Interviewer: The target is 8-oxo-dGTP diphosphatase from Paenibacillus cremeus, possibly just one domain of it. Enzymes of this type clear an oxidized nucleotide before it can be built into DNA. The binder is a 94-residue minibinder. The two chains are as follows.
Target sequence: MILGSDKMQLVVGAVIYNSDTDRFLCGKRYKYNKWEFIGGKVEEDETPEEALRREVIEEIGCEVKVGDMVKDVQHDNIRLLTYMCDIELGKPVLYEHEALAWIKRDELWMYDFLEADIPTVRELMEWV
Starting binder sequence: RTIYERVIETSRNPELRRLARKFLGILIESKAAFERRLRRIAEYKAAFAARGLTNDDPGLIPVGSPAEDAAIYRARLRSLESRFRARYRAILAQ

In silico complex, binder last:
């Protein structure tokens, strides 16, 4: 039996964490009026980790160290893989997004995230 | 003279030439978009402030300077070239 997962769009999201402040970097897109983790589609011939590093550079100008997976989410026709990340080089720049913010863990609930990102947000809030 | 232009001019492989034309198009649009952003930086700063998103909010990242924007633009160009080289090698390995 051919499963519908063969047509799923693979997407990655970078959970960029600052352990000194217990904050996560998130961006808001004007088009959706909703918050998201930095990321995008996994292109042909790249791994999820490679796509994650590329998307972070392209959207905020940073190089990240990719850590553990946070969630593997299926929502509509996408499969979203989110990973813990630390910035290794660069400072985030508001370039592509309407807004970028370092959001405290215990304040994540105040932000209107894209539905696909919500399972990741809930996981982060349940950490300790 | 970009790597894409060089491949277009010298390769006898039509698939490599098509790849190079695709990536050259992306490069040209990226440059145009960057130049449009530089011209509108004051508009972006005003819009950011009008929405109440100011440097006074300790979690918010402010609109970057032209130098910071240029650094991102250069990083995008490096990422594009890296992807091109990976696709180029994959085609040759067929």
């Amino acid at each position: 039996m051919i499963l519908g997962s063969d047509k799923m769009q693979l997407v990655v999201g970078a959970v960029i964490y600052n352990s000194d402040t217990d904050r996560f970097l998130c961006g808001k897109r004007y088009k959706y009026n909703k918050w998201e983790f930095i990321g995008g589609k996994v292109e042909e011939d790249e791994t999820p980790e490679e796509a994650l590093r590329r998307e972070v550079i392209e959207e905020i100008g940073c190089e990240v160290k990719v850590g553990d997976m946070v969630k593997d989410v299926q929502h509509d026709n996408i499969r979203l893989l989110t990973y813990m990340c630390d910035i290794e080089l660069g400072k985030p720049v508001l370039y592509e997004h309407e807004a970028l913010a370092w959001i405290k863990r215990d304040e994540l609930w105040m932000y209107d995230f894209l539905e696909a990102d919500i399972p990741t947000v809930r996981e982060l809030m349940e950490w300790v | 003279r970009t790597i894409y232009e060089r491949v277009i001019e010298t390769s006898r492989n039509p698939e490599l030439r098509r790849l190079a034309r695709k990536f050259l198009g992306i490069l040209i649009e990226s440059k145009a978009a960057f130049e449009r952003r530089l011209r509108r930086i004051a508009e972006y700063k005003a819009a950011f402030a009008a929405r109440g998103l100011t440097n006074d909010d300790p979690g918010l990242i402010p609109v970057g300077s032209p130098a910071e924007d240029a650094a991102i633009y250069r990083a995008r160009l490096r990422s594009l070239e890296s992807r091109f080289r990976a696709r180029y090698r994959a085609i040759l390995a067929q």
What does the site look like?

Designer: It combines a greasy patch with a lot of negative charge. The target's Leu25, Pro92, Val93, Leu94, Tyr95, Leu100 and Trp102 offer hydrophobic or aromatic surface. Around them sit Glu43, Glu44, Asp45, Glu46, Glu58, Glu59 and Glu96, with Arg54 as a positive exception. The binder meets this with its second helix, its third helix and the loop between them. Nobody has measured binding here: every structure and every effect we discuss is the output of a model that predicts structures.

Interviewer: The first variant carries Leu53Phe and Ile61Leu, both in the binder's loop. What do the old residues do?

Designer: Leu53 has no steady contact with the target. Ile61 packs against the target's Leu25, Pro92 and Leu100, and its backbone hydrogen-bonds with that of Leu100. The pair is predicted to be damaging, so the starting design remains the template. The model finds no dependable placement for the variant, so there are no new contacts to read and no way to divide the blame.

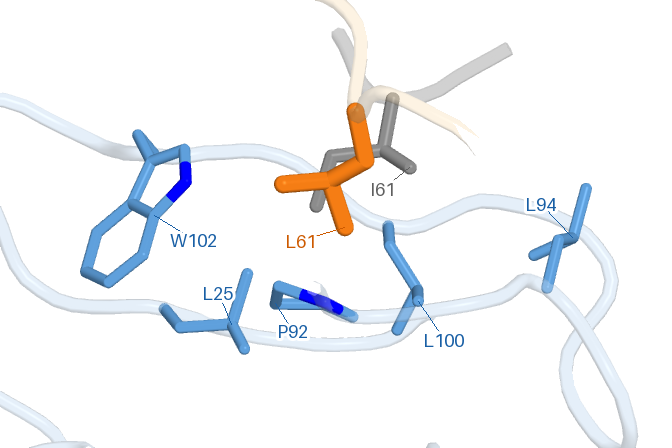
Close-up of Ile61Leu, with the old side chain gray, the new one orange and the target's Leu25, Pro92, Leu94, Leu100 and Trp102 blue. Only one of the repeated predictions is pictured each time, with dashes for its possible hydrogen bonds; the discussion ignores those that don't recur across predictions.

Interviewer: Next come Arg83Leu and Arg87Phe, on the third helix.

Designer: In the template, Arg83 sits near the target's Arg54, a like-charge neighbor, while Arg87 only grazes Glu44 and Asp45. The modelled interaction gets weaker and the template stays. Again the predicted placement is unreliable. Losing two positive charges near an acidic stretch may contribute, but that is only an inference.

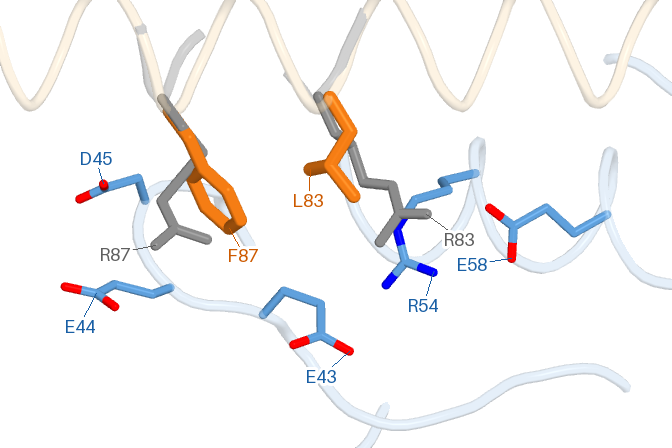
Close-up of Arg83Leu and Arg87Phe, laid onto the earlier design's pose, near the target's Glu43, Glu44, Asp45, Arg54 and Glu58.

Interviewer: What about Ile72Leu with Arg76Asn, further back on the same helix?

Designer: Ile72 packs against the target's Ile60, Gly61, Val93 and Tyr95. Arg76 is busier: it forms a salt bridge with Glu96, its side chain hydrogen-bonds to the backbone of Glu58, and it packs on Glu58 and Tyr95. Predicted affinity falls, and the template is unchanged. No trustworthy pose emerges. Asparagine cannot replace arginine's charge, which is a plausible part of the problem, though the leucine could share in it.

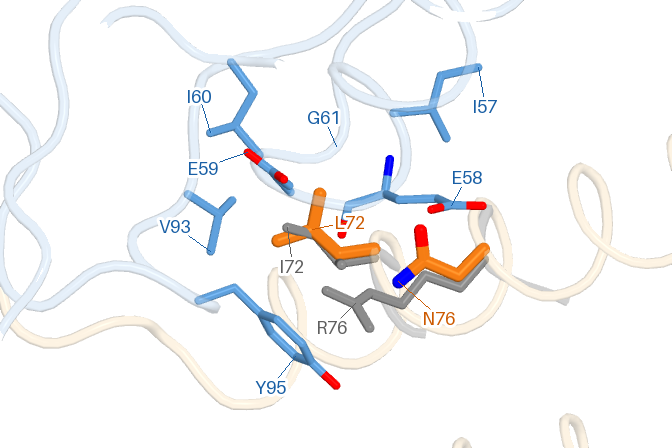
Close-up of Ile72Leu and Arg76Asn, laid onto the earlier design's pose, near the target's Ile57, Glu58, Glu59, Ile60, Gly61, Val93 and Tyr95.

Interviewer: Now Glu68Gly and Asp69Leu, at the start of the third helix.

Designer: Glu68 packs on the target's Val93, and Asp69 on Tyr95. Together the substitutions are predicted to be strongly advantageous, and both are carried into a new template. Leu69 still packs on Tyr95, while Gly68 merely brushes it. The whole pose shifts: Lys22 now packs on Glu44, and Arg36 and Arg37 form salt bridges with Glu96 and Glu59. In exchange, Arg37 gives up its hydrogen bonds to the backbone of Leu94 and Tyr95, and Gly59 its backbone pairing with Trp102. Removing two negative charges from a binder that faces an acidic site probably helps, but the variant doesn't separate the two changes.

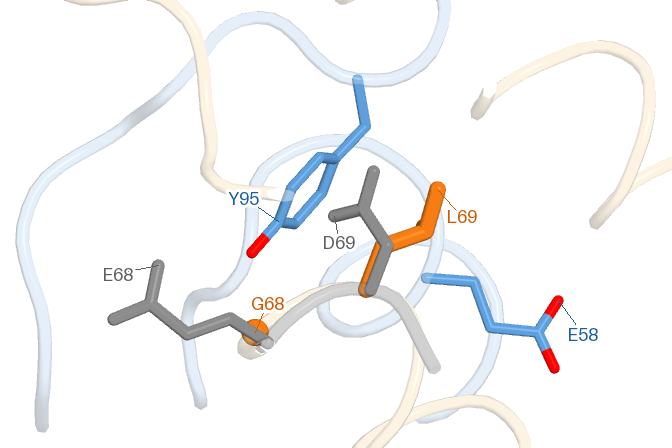
Close-up of Asp69Leu and Glu68Gly, with the old binder laid onto the new pose, near the target's Glu58 and Tyr95.

Interviewer: On that template, the next variant has Arg76Asp and Arg83His.

Designer: In the shifted pose, Arg76 forms salt bridges with the target's Glu43 and Glu58 and packs on Arg54 despite the like charge. Arg83 pairs with Glu43 and Glu46, and its side chain hydrogen-bonds to the backbone of Glu44. Predicted affinity falls steeply, so the template holds. Asp76 now lies against Glu58, negative beside negative, and His83 has no steady contact. Lost and reversed charge is the likely reason, with the two shares unknown.

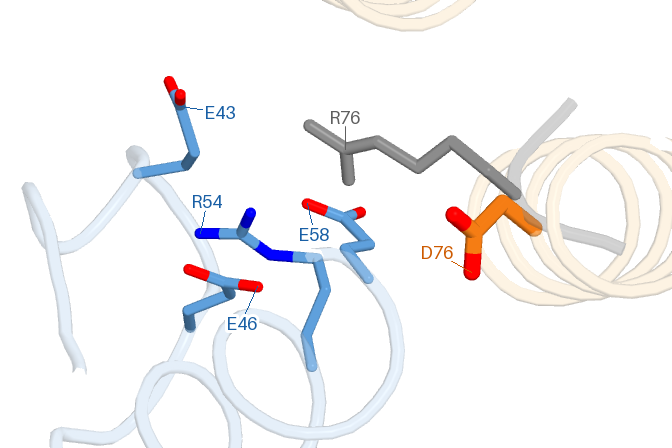
Close-up of Arg76Asp near the target's Glu43, Glu46, Arg54 and Glu58.

Interviewer: Then Arg37Leu and Tyr44Phe, on the second helix.

Designer: Arg37 packs on the target's Tyr95 and Glu96 and forms salt bridges with Glu59 and Glu96. Tyr44 packs on Leu94, His97 and Glu98, and its side chain hydrogen-bonds to the backbone of Glu96, His97 and Glu98. This pair is predicted to be severely damaging, and neither change is kept. Leu37 keeps the packing but not the salt bridges. Phe44 touches Tyr30, Leu94 and Glu98 without the hydrogen bonds. Arg40, which isn't substituted, also loses its contacts with Glu96. The missing charge at 37 is a reasonable suspect, but the effect of Tyr44Phe alone is unknown.

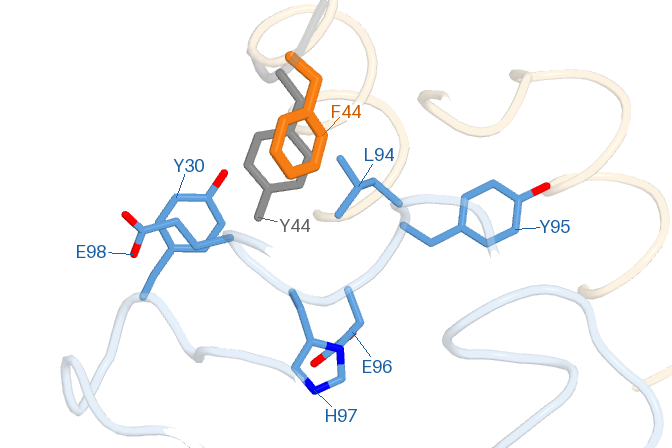
Close-up of Tyr44Phe near the target's Tyr30, Leu94, Tyr95, Glu96, His97 and Glu98.

Interviewer: Position 44 is changed again, this time as Tyr44Ile, alongside Ile26Arg.

Designer: Ile26 packs on the target's Glu43, and Tyr44 still has the contacts I just described. The modelled interaction gets stronger, and both substitutions join the template. Arg26 keeps touching Glu43 and adds salt bridges with Glu43 and Asp45. Ile44 retains only Leu94. Lys22 and Arg87 both lose their contacts with Glu44. The new positive charge beside two acids is the likeliest gain, and it would have to outweigh those losses. Tyrosine's hydrogen bonds therefore look dispensable in this combination.

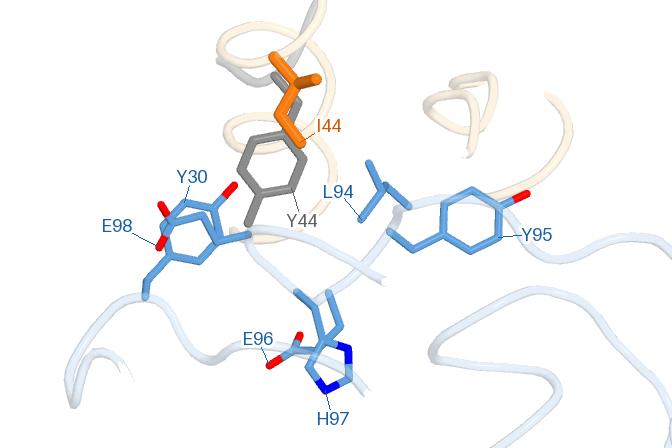
Close-up of Tyr44Ile near the target's Tyr30, Leu94, Tyr95, Glu96, His97 and Glu98.

Interviewer: What happens with Phe48Arg and Leu92Ala, near the ends of the second and third helices?

Designer: Neither old residue has a steady contact with the target. Even so, the pair is predicted to be advantageous, and both changes enter the template. Arg48 only skims Leu94, and Ala92 reaches nothing. The contacts don't explain this gain.

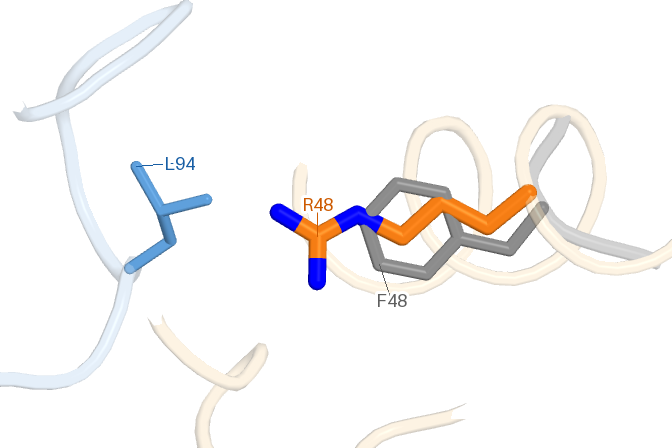
Close-up of Phe48Arg near the target's Leu94.

Interviewer: The following variant combines Gly64Leu in the loop with Leu69Phe.

Designer: The backbone of Gly64 hydrogen-bonds with that of the target's Leu94, and Leu69 packs on Tyr95. Predicted affinity drops by a large margin, leaving the template as it was. The model no longer settles on a reliable pose. A bulky side chain where glycine had none may disturb the tight approach to Leu94, but Leu69Phe could be at fault too.

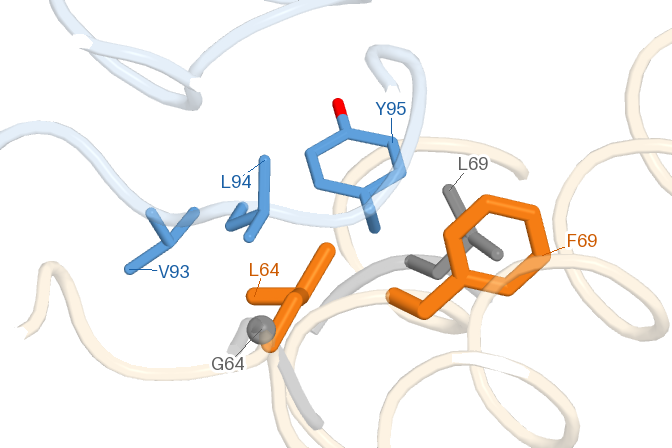
Close-up of Gly64Leu and Leu69Phe near the target's Val93, Leu94 and Tyr95.

Interviewer: Ile44Leu and Ile61Leu swap one branched aliphatic for another at two positions.

Designer: Ile44 packs on the target's Leu94; Ile61 packs on Pro92, Val93 and Leu100. The pair is predicted to be tolerated, with next to no change, and the template keeps its isoleucines. Leu44 still meets Leu94, while Leu61 trades Pro92 and Val93 for Trp102 and holds on to Leu100. Similar size and greasiness probably account for the even result. Ile61Leu is also in the first variant, which fares worse, but there it has a different partner and a different template.

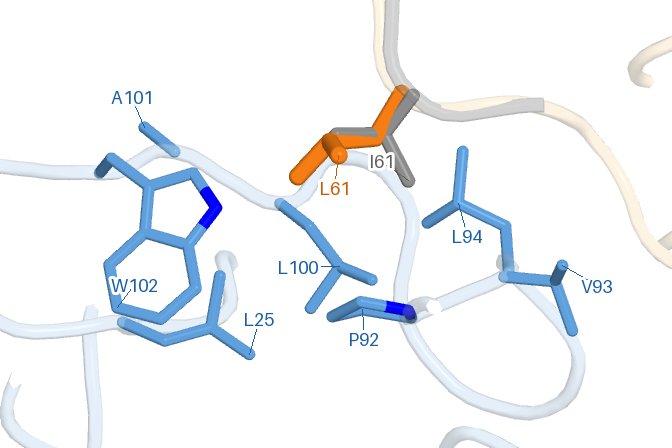
Close-up of Ile61Leu near the target's Leu25, Pro92, Val93, Leu94, Leu100, Ala101 and Trp102.

Interviewer: How about larger aromatics, Phe23Trp and Leu69Tyr?

Designer: Phe23 lightly touches the target's Asp45, and Leu69 packs on Tyr95. The modelled interaction gets weaker, so the template stands. Yet the new residues touch more: Trp23 packs on Asp45, and Tyr69 on both Glu58 and Tyr95. Meanwhile, Arg26 loses its packing on Glu43 and Arg37 its packing on Tyr95. Perhaps the added bulk disturbs those neighbors at a net cost.

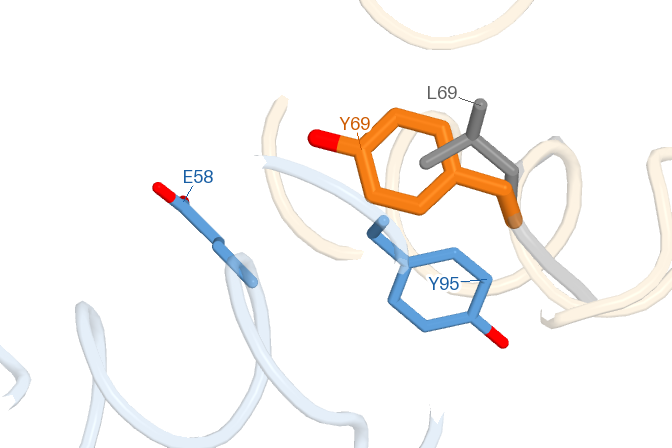
Close-up of Leu69Tyr near the target's Glu58 and Tyr95.

Interviewer: Arg36Tyr comes with Arg48Phe, which restores the starting residue at 48.

Designer: Arg36 forms a salt bridge with the target's Glu96, while Arg48 only skims Leu94. The pair is predicted to be damaging and is not carried forward. Tyr36 barely reaches Glu96, and Phe48 touches Leu94 as lightly as arginine does. Arg40 also loses its salt bridge with Glu96 and its side chain's hydrogen bond to that residue's backbone. Weaker charge pairing around Glu96 is the likely cause, though Arg48Phe may add to it.

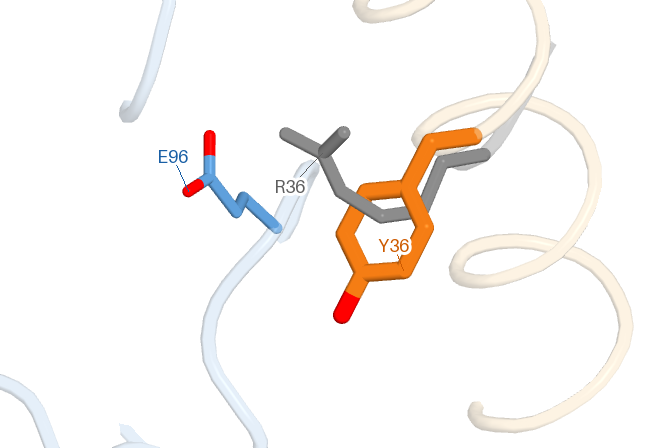
Close-up of Arg36Tyr near the target's Glu96.

Interviewer: And Arg37Tyr with Val63Tyr?

Designer: In the current template, Arg37 packs on the target's Tyr95 and Glu96 and forms a salt bridge with Glu96. Val63 lightly touches Val93 and Leu94. Predicted affinity falls, and the template is retained. Tyr37 keeps the packing without the salt bridge, Tyr63 gains nothing over valine, and Ile61 loses Pro92. The lost charge at 37 fits the result, but Val63Tyr cannot be cleared.

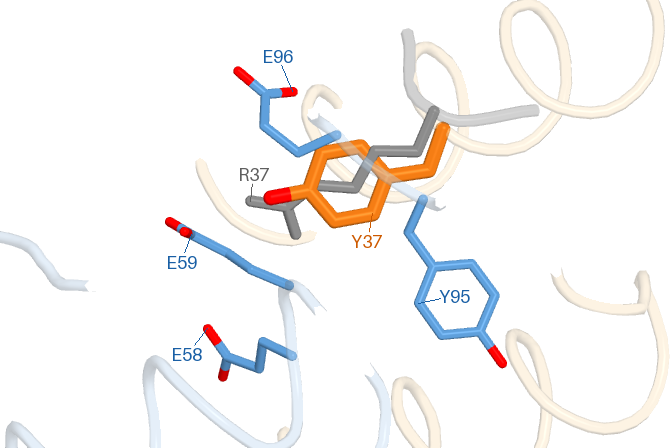
Close-up of Arg37Tyr near the target's Glu58, Glu59, Tyr95 and Glu96.

Interviewer: The next variant pairs Arg48Leu with Arg83Tyr.

Designer: Arg83 is well occupied, with salt bridges to the target's Glu43, Asp45 and Glu46; Arg48 has its faint touch on Leu94. The outcome is a weaker modelled interaction, and the template doesn't change. Tyr83 only grazes Glu50, and Leu48 has no steady contact. Arg40, Val63 and Arg87 pick up some contacts, evidently not enough to compensate. Losing a positive charge among three acids is the probable reason.

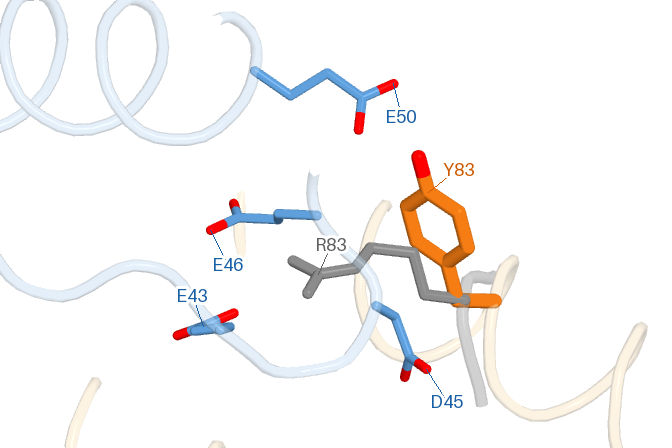
Close-up of Arg83Tyr near the target's Glu43, Asp45, Glu46 and Glu50.

Interviewer: Arg37Met and Arg76Lys: one removes a charge, the other keeps it.

Designer: Arg37 has its salt bridge with the target's Glu96, and Arg76 has two, with Glu43 and Glu58. This pair, too, is predicted to be damaging, and both arginines stay in the template. Met37 still packs on Tyr95 and Glu96 but cannot pair with the acid. Lys76 holds Glu58 and loses Glu43. Fewer salt bridges are the likely reason, with the shares unresolved.

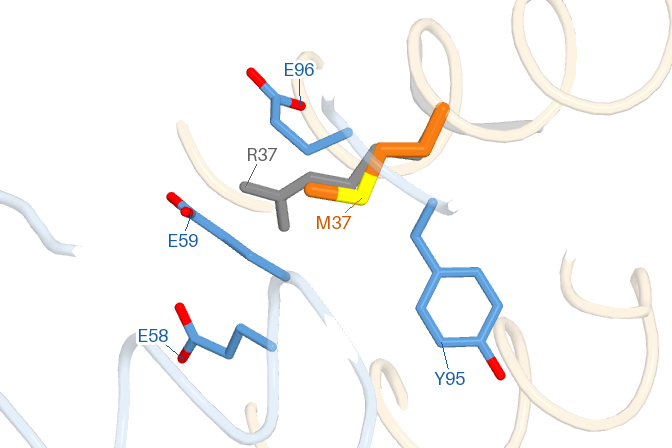
Close-up of Arg37Met near the target's Glu58, Glu59, Tyr95 and Glu96.

Interviewer: Ile44Leu returns, now with Ala46Arg.

Designer: Ile44 packs on the target's Leu94, and Ala46 touches nothing. Predicted affinity is essentially unchanged, so the template stays as it is. Leu44 meets Leu94 just as isoleucine does, and Arg46 finds no steady partner, so its added charge has no visible role at the interface.

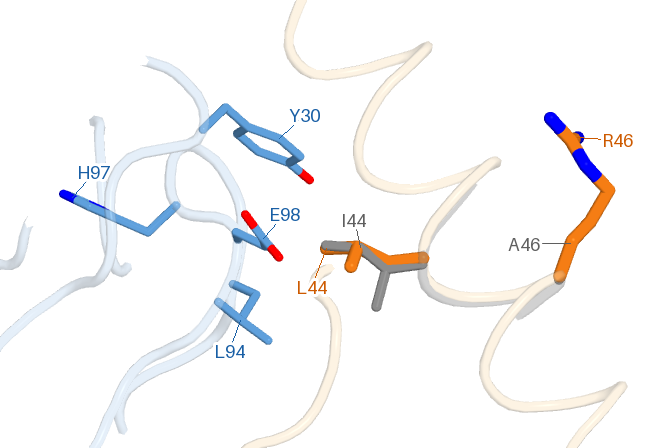
Close-up of Ile44Leu and Ala46Arg near the target's Tyr30, Leu94, His97 and Glu98.

Interviewer: Which design stands at the end?

Designer: The template set by Phe48Arg and Leu92Ala. It also carries Glu68Gly, Asp69Leu, Ile26Arg and Tyr44Ile, and its predicted affinity is far above that of the starting design.
Final binder sequence: RTIYERVIETSRNPELRRLARKFLGRLIESKAAFERRLRRIAEIKAARAARGLTNDDPGLIPVGSPAGLAAIYRARLRSLESRFRARYRAIAAQ

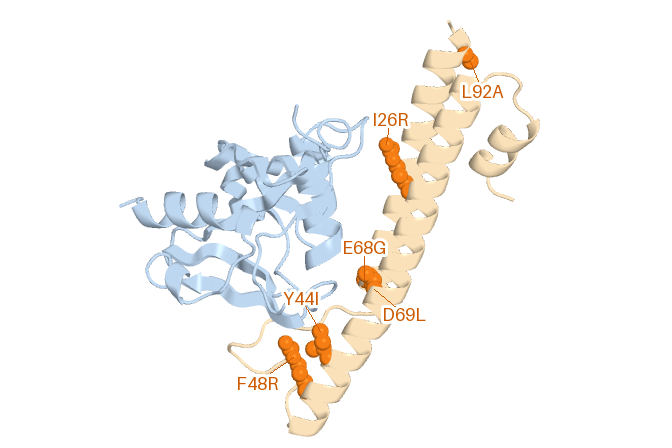
The whole final complex, with the target pale blue, the binder pale orange and the side chains that differ from the start shown as orange spheres.

Interviewer: So what does this target want from a binder?

Designer: The predictions favor positive charge facing the target's acids. Arg26, Arg76 and Arg83 serve the cluster of Glu43, Asp45, Glu46 and Glu58, while Arg36, Arg37 and Arg40 gather around Glu96. Every variant that replaces Arg37 with an uncharged residue does worse, even when the packing survives, though always with a second change present. At 76, even lysine comes with a loss in its pair, and aspartate belongs to one of the steepest falls.

Between the charges, the binder needs modest aliphatic side chains. Position 44 takes isoleucine or leucine against Leu94, and 61 accepts either in the final setting. Leu69 suits Tyr95, and both variants that put an aromatic there do worse, again in pairs. Ile72 packs on Ile57, Glu58 and Tyr95, but its one replacement is tied to the loss of Arg76, so its own needs remain untested. Gly64 is best left small, as a precaution.

What to avoid, then, is negative charge facing the acidic surface, neutral replacements for arginines that hold salt bridges, and extra bulk where the fit already works. Arg48 and Ala92 are worth keeping, but the contacts give no reason for their benefit.